The target was a metalloregulator of the ArsR/SmtB transcription factor family.

Target sequence: MSTNAALDAAATAIANPTRRQLIEHLATGPTSVSTLAELLEVTLPAVLKQLGILERAGIVARHKTGRVVTVALVPGSLAPLQEWALQSHLFWTGHLDRFAAHVSPTRPETGPK

Starting antibody Fv, numbered sequentially along its heavy (HC) and light (LC) chains: VH: QVQLVQSGAEVKKPGSSVKVSCKASGGNVKIDVNSWVRQAPGQGLEWMGWIHANFDMTNYAQKFQGRVIITADESSNTAYMELNSLKSEDTAVYYCAKQLLDDDDDDYDDDDYGREIWGQGTMVTVSS VL: DIVLTQTPLSLPVSLGDQASISCRSSQSLLGRLLKSYLHWYLQKPGQSPKLLIYKVSNRASGVPDRFSGSGSGTDFTLKISRVEAEDLGVYFCSQPTNYAIITFGAGTKLELK

In silico complex, binder last:
Amino acid sequence: MSTNAALDAAATAIANPTRRQLIEHLATGPTSVSTLAELLEVTLPAVLKQLGILERAGIVARHKTGRVVTVALVPGSLAPLQEWALQSHLFWTGHLDRFAAHVSPTRPETGPK
Amino acid sequence: QVQLVQSGAEVKKPGSSVKVSCKASGGNVKIDVNSWVRQAPGQGLEWMGWIHANFDMTNYAQKFQGRVIITADESSNTAYMELNSLKSEDTAVYYCAKQLLDDDDDDYDDDDYGREIWGQGTMVTVSS
Amino acid sequence: DIVLTQTPLSLPVSLGDQASISCRSSQSLLGRLLKSYLHWYLQKPGQSPKLLIYKVSNRASGVPDRFSGSGSGTDFTLKISRVEAEDLGVYFCSQPTNYAIITFGAGTKLELK
Repeated sequence: MSTNAALDAAATAIANPTRRQLIEHLATGPTSVSTLAELLEVTLPAVLKQLGILERAGIVARHKTGRVVTVALVPGSLAPLQEWALQSHLFWTGHLDRFAAHVSPTRPETGPK
Repeated sequence: QVQLVQSGAEVKKPGSSVKVSCKASGGNVKIDVNSWVRQAPGQGLEWMGWIHANFDMTNYAQKFQGRVIITADESSNTAYMELNSLKSEDTAVYYCAKQLLDDDDDDYDDDDYGREIWGQGTMVTVSS
Repeated sequence: DIVLTQTPLSLPVSLGDQASISCRSSQSLLGRLLKSYLHWYLQKPGQSPKLLIYKVSNRASGVPDRFSGSGSGTDFTLKISRVEAEDLGVYFCSQPTNYAIITFGAGTKLELK
């Protein structure tokens, strides 16, 4: 997956409140699909739709033990978004610093006289 | 437009099994939720179970637990419902239904029922 | 198990009448978020069922605004403000139980007098 594709996937993954709630719950550890459905108070098919979107984007992975299907975040999957956001913040912070230096007048030196 | 086409009518003897197919013209049988519902003559609708193959999840109504097997075949985009140990009470029209979950729509709505599609039904008659 | 009781089982009407169909659940399915998951389907003669109303009051795509749903907890109502010939058939209510199991009412046949 290219760098732009990974960023697009991560950004798309969080552009939905249900998917953000799922990510937030999964941040505390692997969780069963049934438990996620109960926490969000939606049907299993509804939660499976959102988990499917996250899985296709590479954000979550599933594992079955017996009849229980557990979902976990894929480590590092949101890093492209984090890196993009950080770079954007540093760009604007640096740009504002250069702008502030530009609009600050050259202070006259109070020289000896 | 996704369509579901089910296999043809069947006549079965008590104690035998039936396997009804449900081929989809679109969607993805592994990612979509595929459900089975039956309707005995002159009666209402009775949910049998569903499958989400990608997550390897099945859920069956208690009445059918142990007698029903719902499966999906990705290569043919087809869902199957097999009902074993048939009784005369199993005479019914068997419907497959699909909830399309494999789409790019970024809909924040938490309800997936708006993209629900039903097959035409398969009459299964169990008689001696 | 949850039982959905529909009344009436048969509703004879004239075209242009207002029609009202009731669905009562044996147990409340109100979740912690105060949501009720009740759906209505219409099965026209010789056809498969089609979703009409989802989550109590939301019309499915293509459903005319003469259909409306209401209710909460255990008591739900489907209303048709002006019955047309295309509305004839059997109406079923449906509720997911424990977010994974689906229950149907027995059906209400809307038919001409």

All structures and binding outcomes described here were computed, and none came from an experiment.

The first step combined HC F55W/D103E with LC L33T. HC F55 had rested against target V33, L48, L51, G52, E55, R62 and V69, HC D103 had grazed target K49 and R56, and LC L33 had contacted target E41. When these replacements were introduced, predicted binding improved, and the variant became the parent. HC W55 kept much of its patch and reached target V71, HC E103 formed a salt bridge with target R56, and LC T33 added a hydrogen bond to target E41. The larger ring, longer acid and new hydroxyl may each have helped.

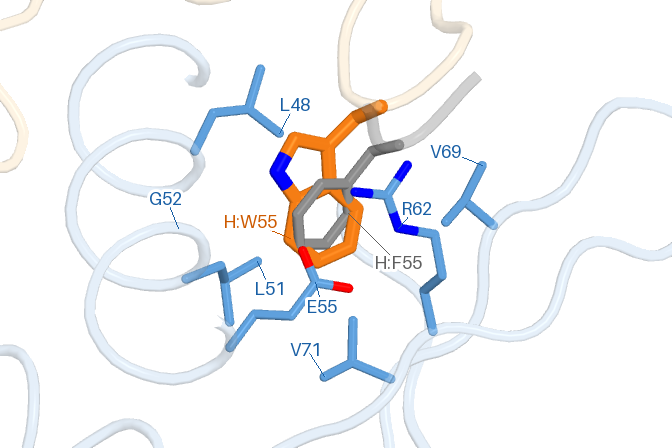
HC F55W, with the old side chain gray, the new one orange and target residues, including L48, L51, R62 and V71, blue. Throughout, dashed lines are the polar contacts of just the one model drawn; the text goes by what most predictions agree on, which may be fewer bonds.

HC W55K with LC Y99L replaced that tryptophan and a tyrosine lying against target L44. The pair made predicted binding far weaker. No reliable complex was modelled, possibly because a charged lysine suited the largely hydrophobic patch poorly.

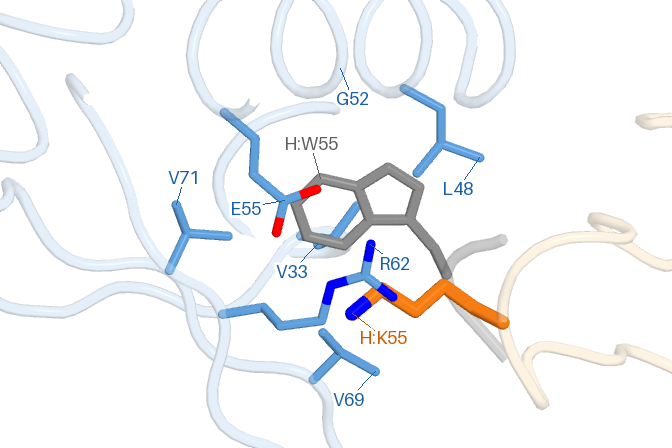
HC W55K, laid onto the parent's pose, near target V33, L48, R62 and V69.

In HC H52Y with LC G31E, the histidine had touched target L48 and the glycine had skirted target E41. According to the prediction, this variant was worse at holding the target. HC Y52 still met target L48, but HC N54 lost a hydrogen bond to target R62, suggesting that the bulkier ring disturbed its loop. LC E31 found no lasting partner.

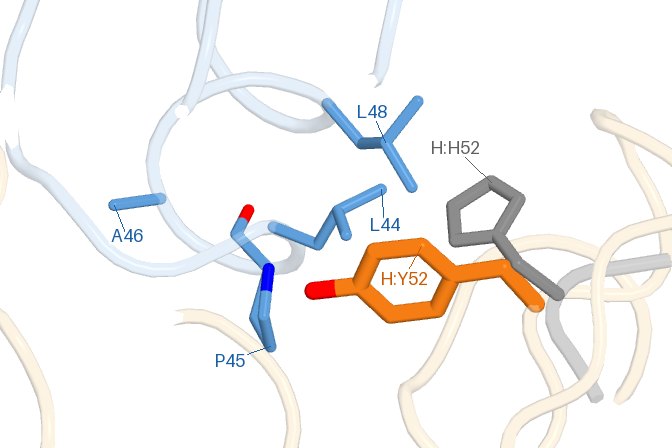
HC H52Y beside target L44, P45, A46 and L48.

HC W55M/D56H with LC T33V altered the tryptophan, an aspartate paired with target K64 and the threonine bonded to target E41. Upon these replacements, the complex was predicted to form far less readily. No dependable pose emerged, and the loss of the ring, the charge or the hydroxyl could each have contributed.

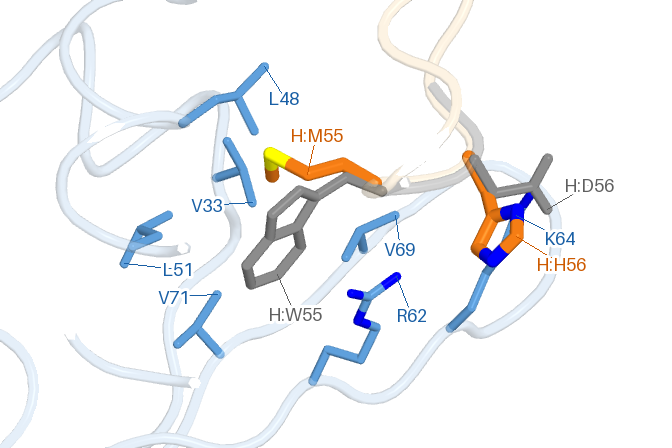
HC W55M/D56H, laid onto the parent's pose, near target L48, L51, R62 and K64.

The next step, HC W55A/D105N/Y108E with LC Y99P, changed residues that had met, respectively, the target's L48 patch, K49 (faintly), N16 and P17, and L44. The result was a steep decline in computed binding. The binder could not be placed with confidence. Alanine would have left the hydrophobic patch uncovered, although its effect was not isolated.

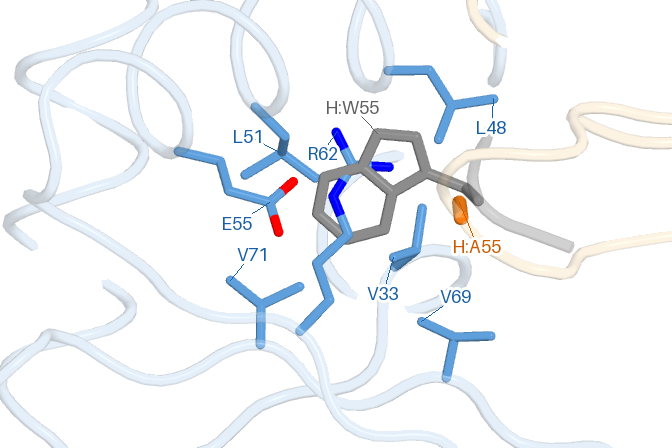
HC W55A among target V33, L48, L51, V69 and V71.

HC D56Y/Y108F with LC Y37F changed the partner of target K64, the ring against target N16 and P17, and a tyrosine that touched target T43 and bonded to the E41 backbone. Bearing these replacements, the binder was expected to bind far less strongly. No convincing complex was obtained, perhaps because a salt bridge and a hydrogen bond were removed together.

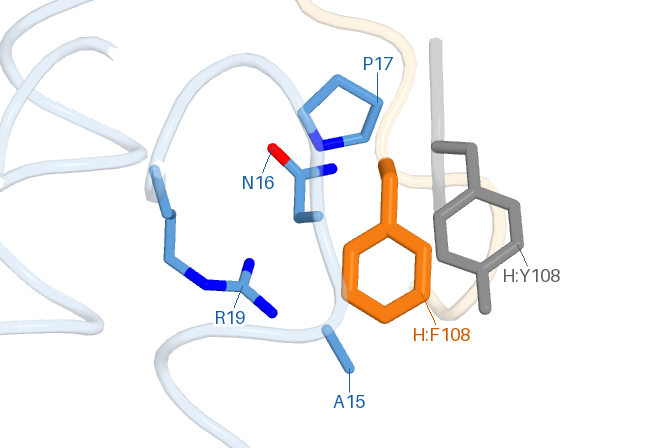
HC Y108F beside target A15, N16, P17 and R19.

HC N54D/D110G was then combined with LC R32S/N98L. HC N54 had hydrogen-bonded to target R62, and LC R32 had engaged target E41 and the L39 backbone, while the other two lacked stable contacts. With these changes, modelled binding improved, giving a new parent. In a shifted pose, HC D54 formed a salt bridge with target R62, despite the like charge of nearby E55. LC L98 lay against target A37, E38 and E41 and made a main-chain hydrogen bond with L44. These gains plausibly outweighed the lost arginine contacts, as LC S32 and HC G110 only brushed the target.

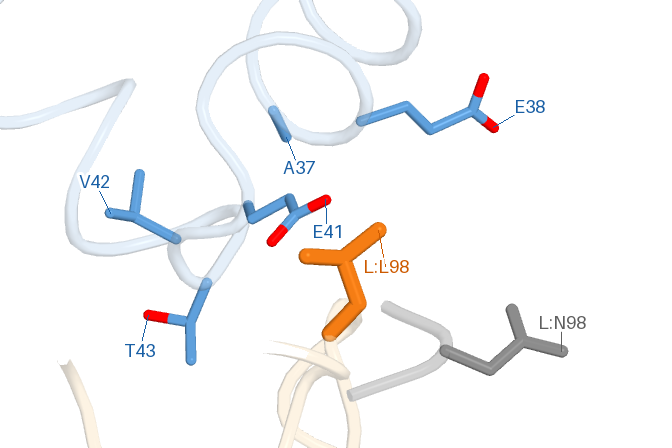
LC N98L beside target A37, E38, E41, V42 and T43.

HC I31V with LC T97R/Y99Q replaced marginal contacts with target R56 and T43, and a tyrosine that engaged target E38 and L44. This made predicted binding essentially no different, and the parent was retained. LC R97 settled against target E41, V42 and T43, whereas HC V31 and LC Q99 held no contact and LC L98 lost its main-chain bond. Gains and losses apparently cancelled.

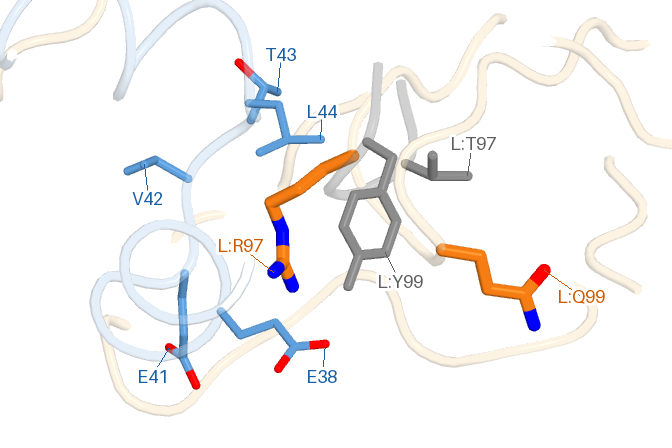
LC T97R/Y99Q near target E38 and E41 to L44.

HC D54N with LC K35N/P96T/A100G changed the acid paired with target R62, a lysine at the fringe of target E41 and V42, and residues touching target T43 and P45. The prediction showed a binder much worse at holding the target. HC N54 kept only the backbone hydrogen bond, and the new LC residues made little or no contact. Losing both the salt bridge and some LC packing was a likely cause.

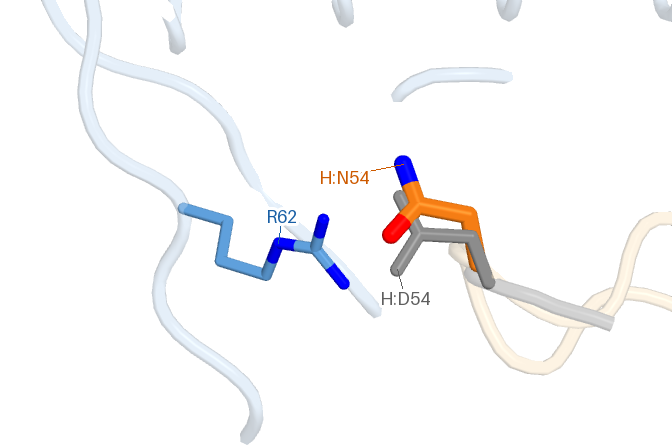
HC D54N beside target R62.

In HC V33F/W50V with LC S32Y/Y37K, HC W50 had covered target L44 and P45, and LC Y37 had met target T43. HC V33 and LC S32 had only grazed target P45 and E41, respectively. After these replacements, the modelled complex formed far less readily. Its geometry was uncertain, but moving aromatic bulk and adding a charge may have spoiled the fit along this stretch.

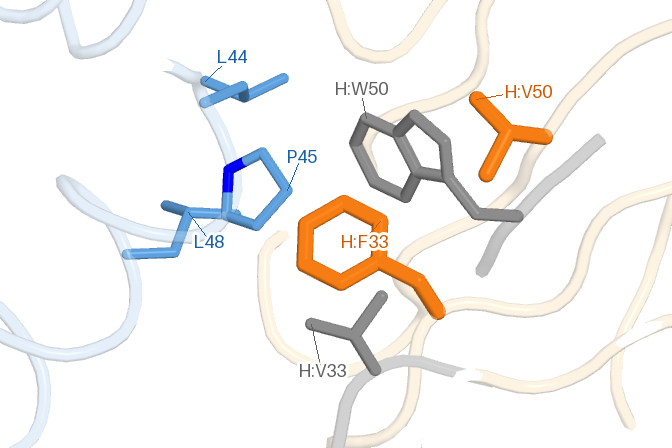
HC V33F/W50V near target L44, P45 and L48.

HC M57W/G110S replaced a methionine resting on target V33, L44 and L48 and a glycine loosely adjoining target A46, K49 and Q50. What followed was a large drop in predicted binding. HC W57 reached target V69 and the R67 backbone, but the pose moved, and HC W50 and HC Y108 left target P45 and P17, respectively. The large ring may have won its contacts at the expense of others.

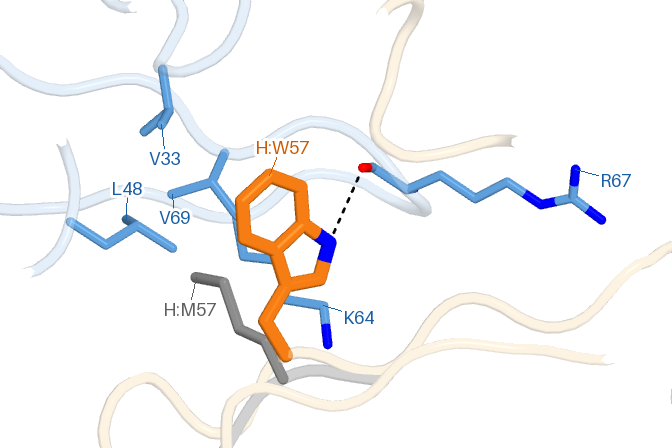
HC M57W, with the parent laid onto the new pose, near target V33, L48, R67 and V69.

LC P96T/Y99G changed the proline against target T43 and the tyrosine engaging target E38 and L44. Carrying this pair, the binder was predicted to bind more strongly and became the parent. Both new residues scarcely reached the target, but HC D102 and HC D107 gained a backbone hydrogen bond and a salt bridge, respectively, with target K49, and HC D111 met target V42. The benefit therefore seemed indirect, perhaps through room for the third HC loop to settle. Evidently neither LC P96 nor LC Y99 was indispensable.

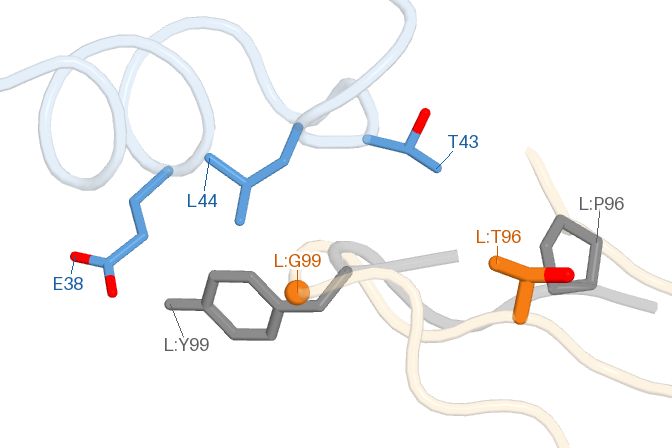
LC P96T/Y99G near target E38, T43 and L44.

HC D109S/D111S with LC Y37K/L98H altered HC contacts with target T18 and V42 and two LC residues that together held target E41 to L44. Once these were introduced, computed binding was greatly weakened. No trustworthy pose remained. Disruption along the E41 to L44 stretch was plausible, although LC Y37K, present in two such losses, was never tested alone.

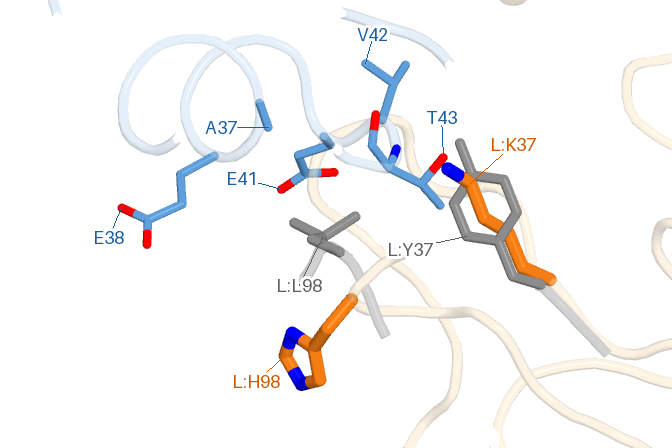
LC Y37K/L98H, laid onto the parent's pose, near target E38, E41, V42 and T43.

In HC Y113F with LC S36T, the tyrosine had lain against target P45 and K49, with a backbone hydrogen bond to the latter, and the serine had no regular partner. The pair made predicted binding weaker. Neither new residue held the target, and the salt bridge to target K49 passed from HC D107 to HC D112. The tyrosine hydroxyl may have helped position this loop.

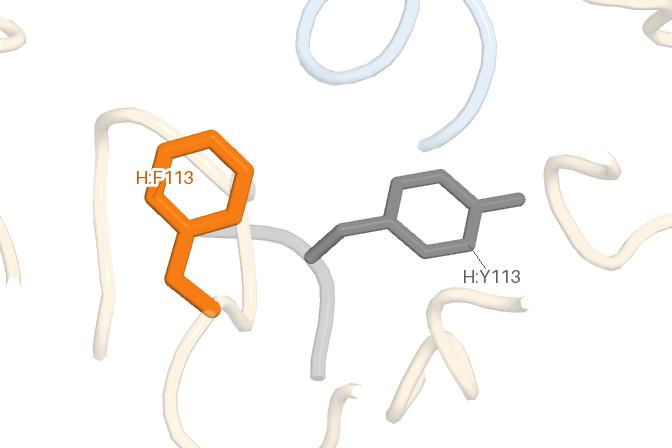
HC Y113F, with the parent laid onto the new pose and no target residue close enough to draw.

HC H52V with LC S36T replaced the histidine against target L48 and the same serine. In the prediction, this binder was worse at holding the target. HC V52 touched target P45 and L48, but contacts elsewhere with target V33, K49 and I53 were lost. Histidine may have supported the neighbouring residues better than either valine or tyrosine, though LC S36T could also have contributed.

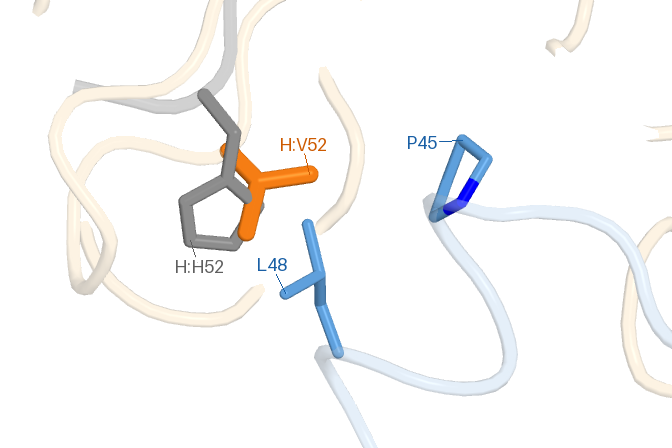
HC H52V beside target P45 and L48.

The best design came from the twelfth step and carried HC N54D/F55W/D103E/D110G and LC R32S/L33T/P96T/N98L/Y99G. It was predicted to bind far better than the starting Fv, through a confidently modelled interface.

Final sequence: VH: QVQLVQSGAEVKKPGSSVKVSCKASGGNVKIDVNSWVRQAPGQGLEWMGWIHADWDMTNYAQKFQGRVIITADESSNTAYMELNSLKSEDTAVYYCAKQLLDEDDDDYDGDDYGREIWGQGTMVTVSS VL: DIVLTQTPLSLPVSLGDQASISCRSSQSLLGSTLKSYLHWYLQKPGQSPKLLIYKVSNRASGVPDRFSGSGSGTDFTLKISRVEAEDLGVYFCSQTTLGAIITFGAGTKLELK

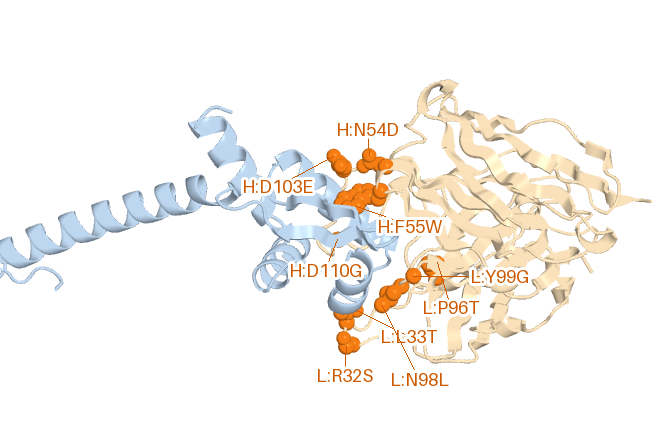
The final complex, with the target pale blue, the binder pale orange and side chains that differ from the start as orange spheres.

Overall, the predictions favored a large aromatic residue at HC 55 on the target patch of V33, L48, L51, V69 and V71, with HC W50, H52 and M57 covering neighbouring target L44, P45 and L48. They favored acids at HC 54, 56, 103 and 107, facing target R62, K64, R56 and K49, respectively, and tyrosine at HC 113. Along target E41 to L44, the preferred arrangement combined small hydroxyl side chains at LC 32 and 33, tyrosine at LC 37, leucine at LC 98 and glycine at LC 99. They disfavored designs with a nonaromatic residue at HC 55, extra bulk at HC 57, lysine at LC 37, or loss of HC H52 or the acids at HC 54 and 56. Because every step combined replacements, these preferences remained inferences from groups of changes.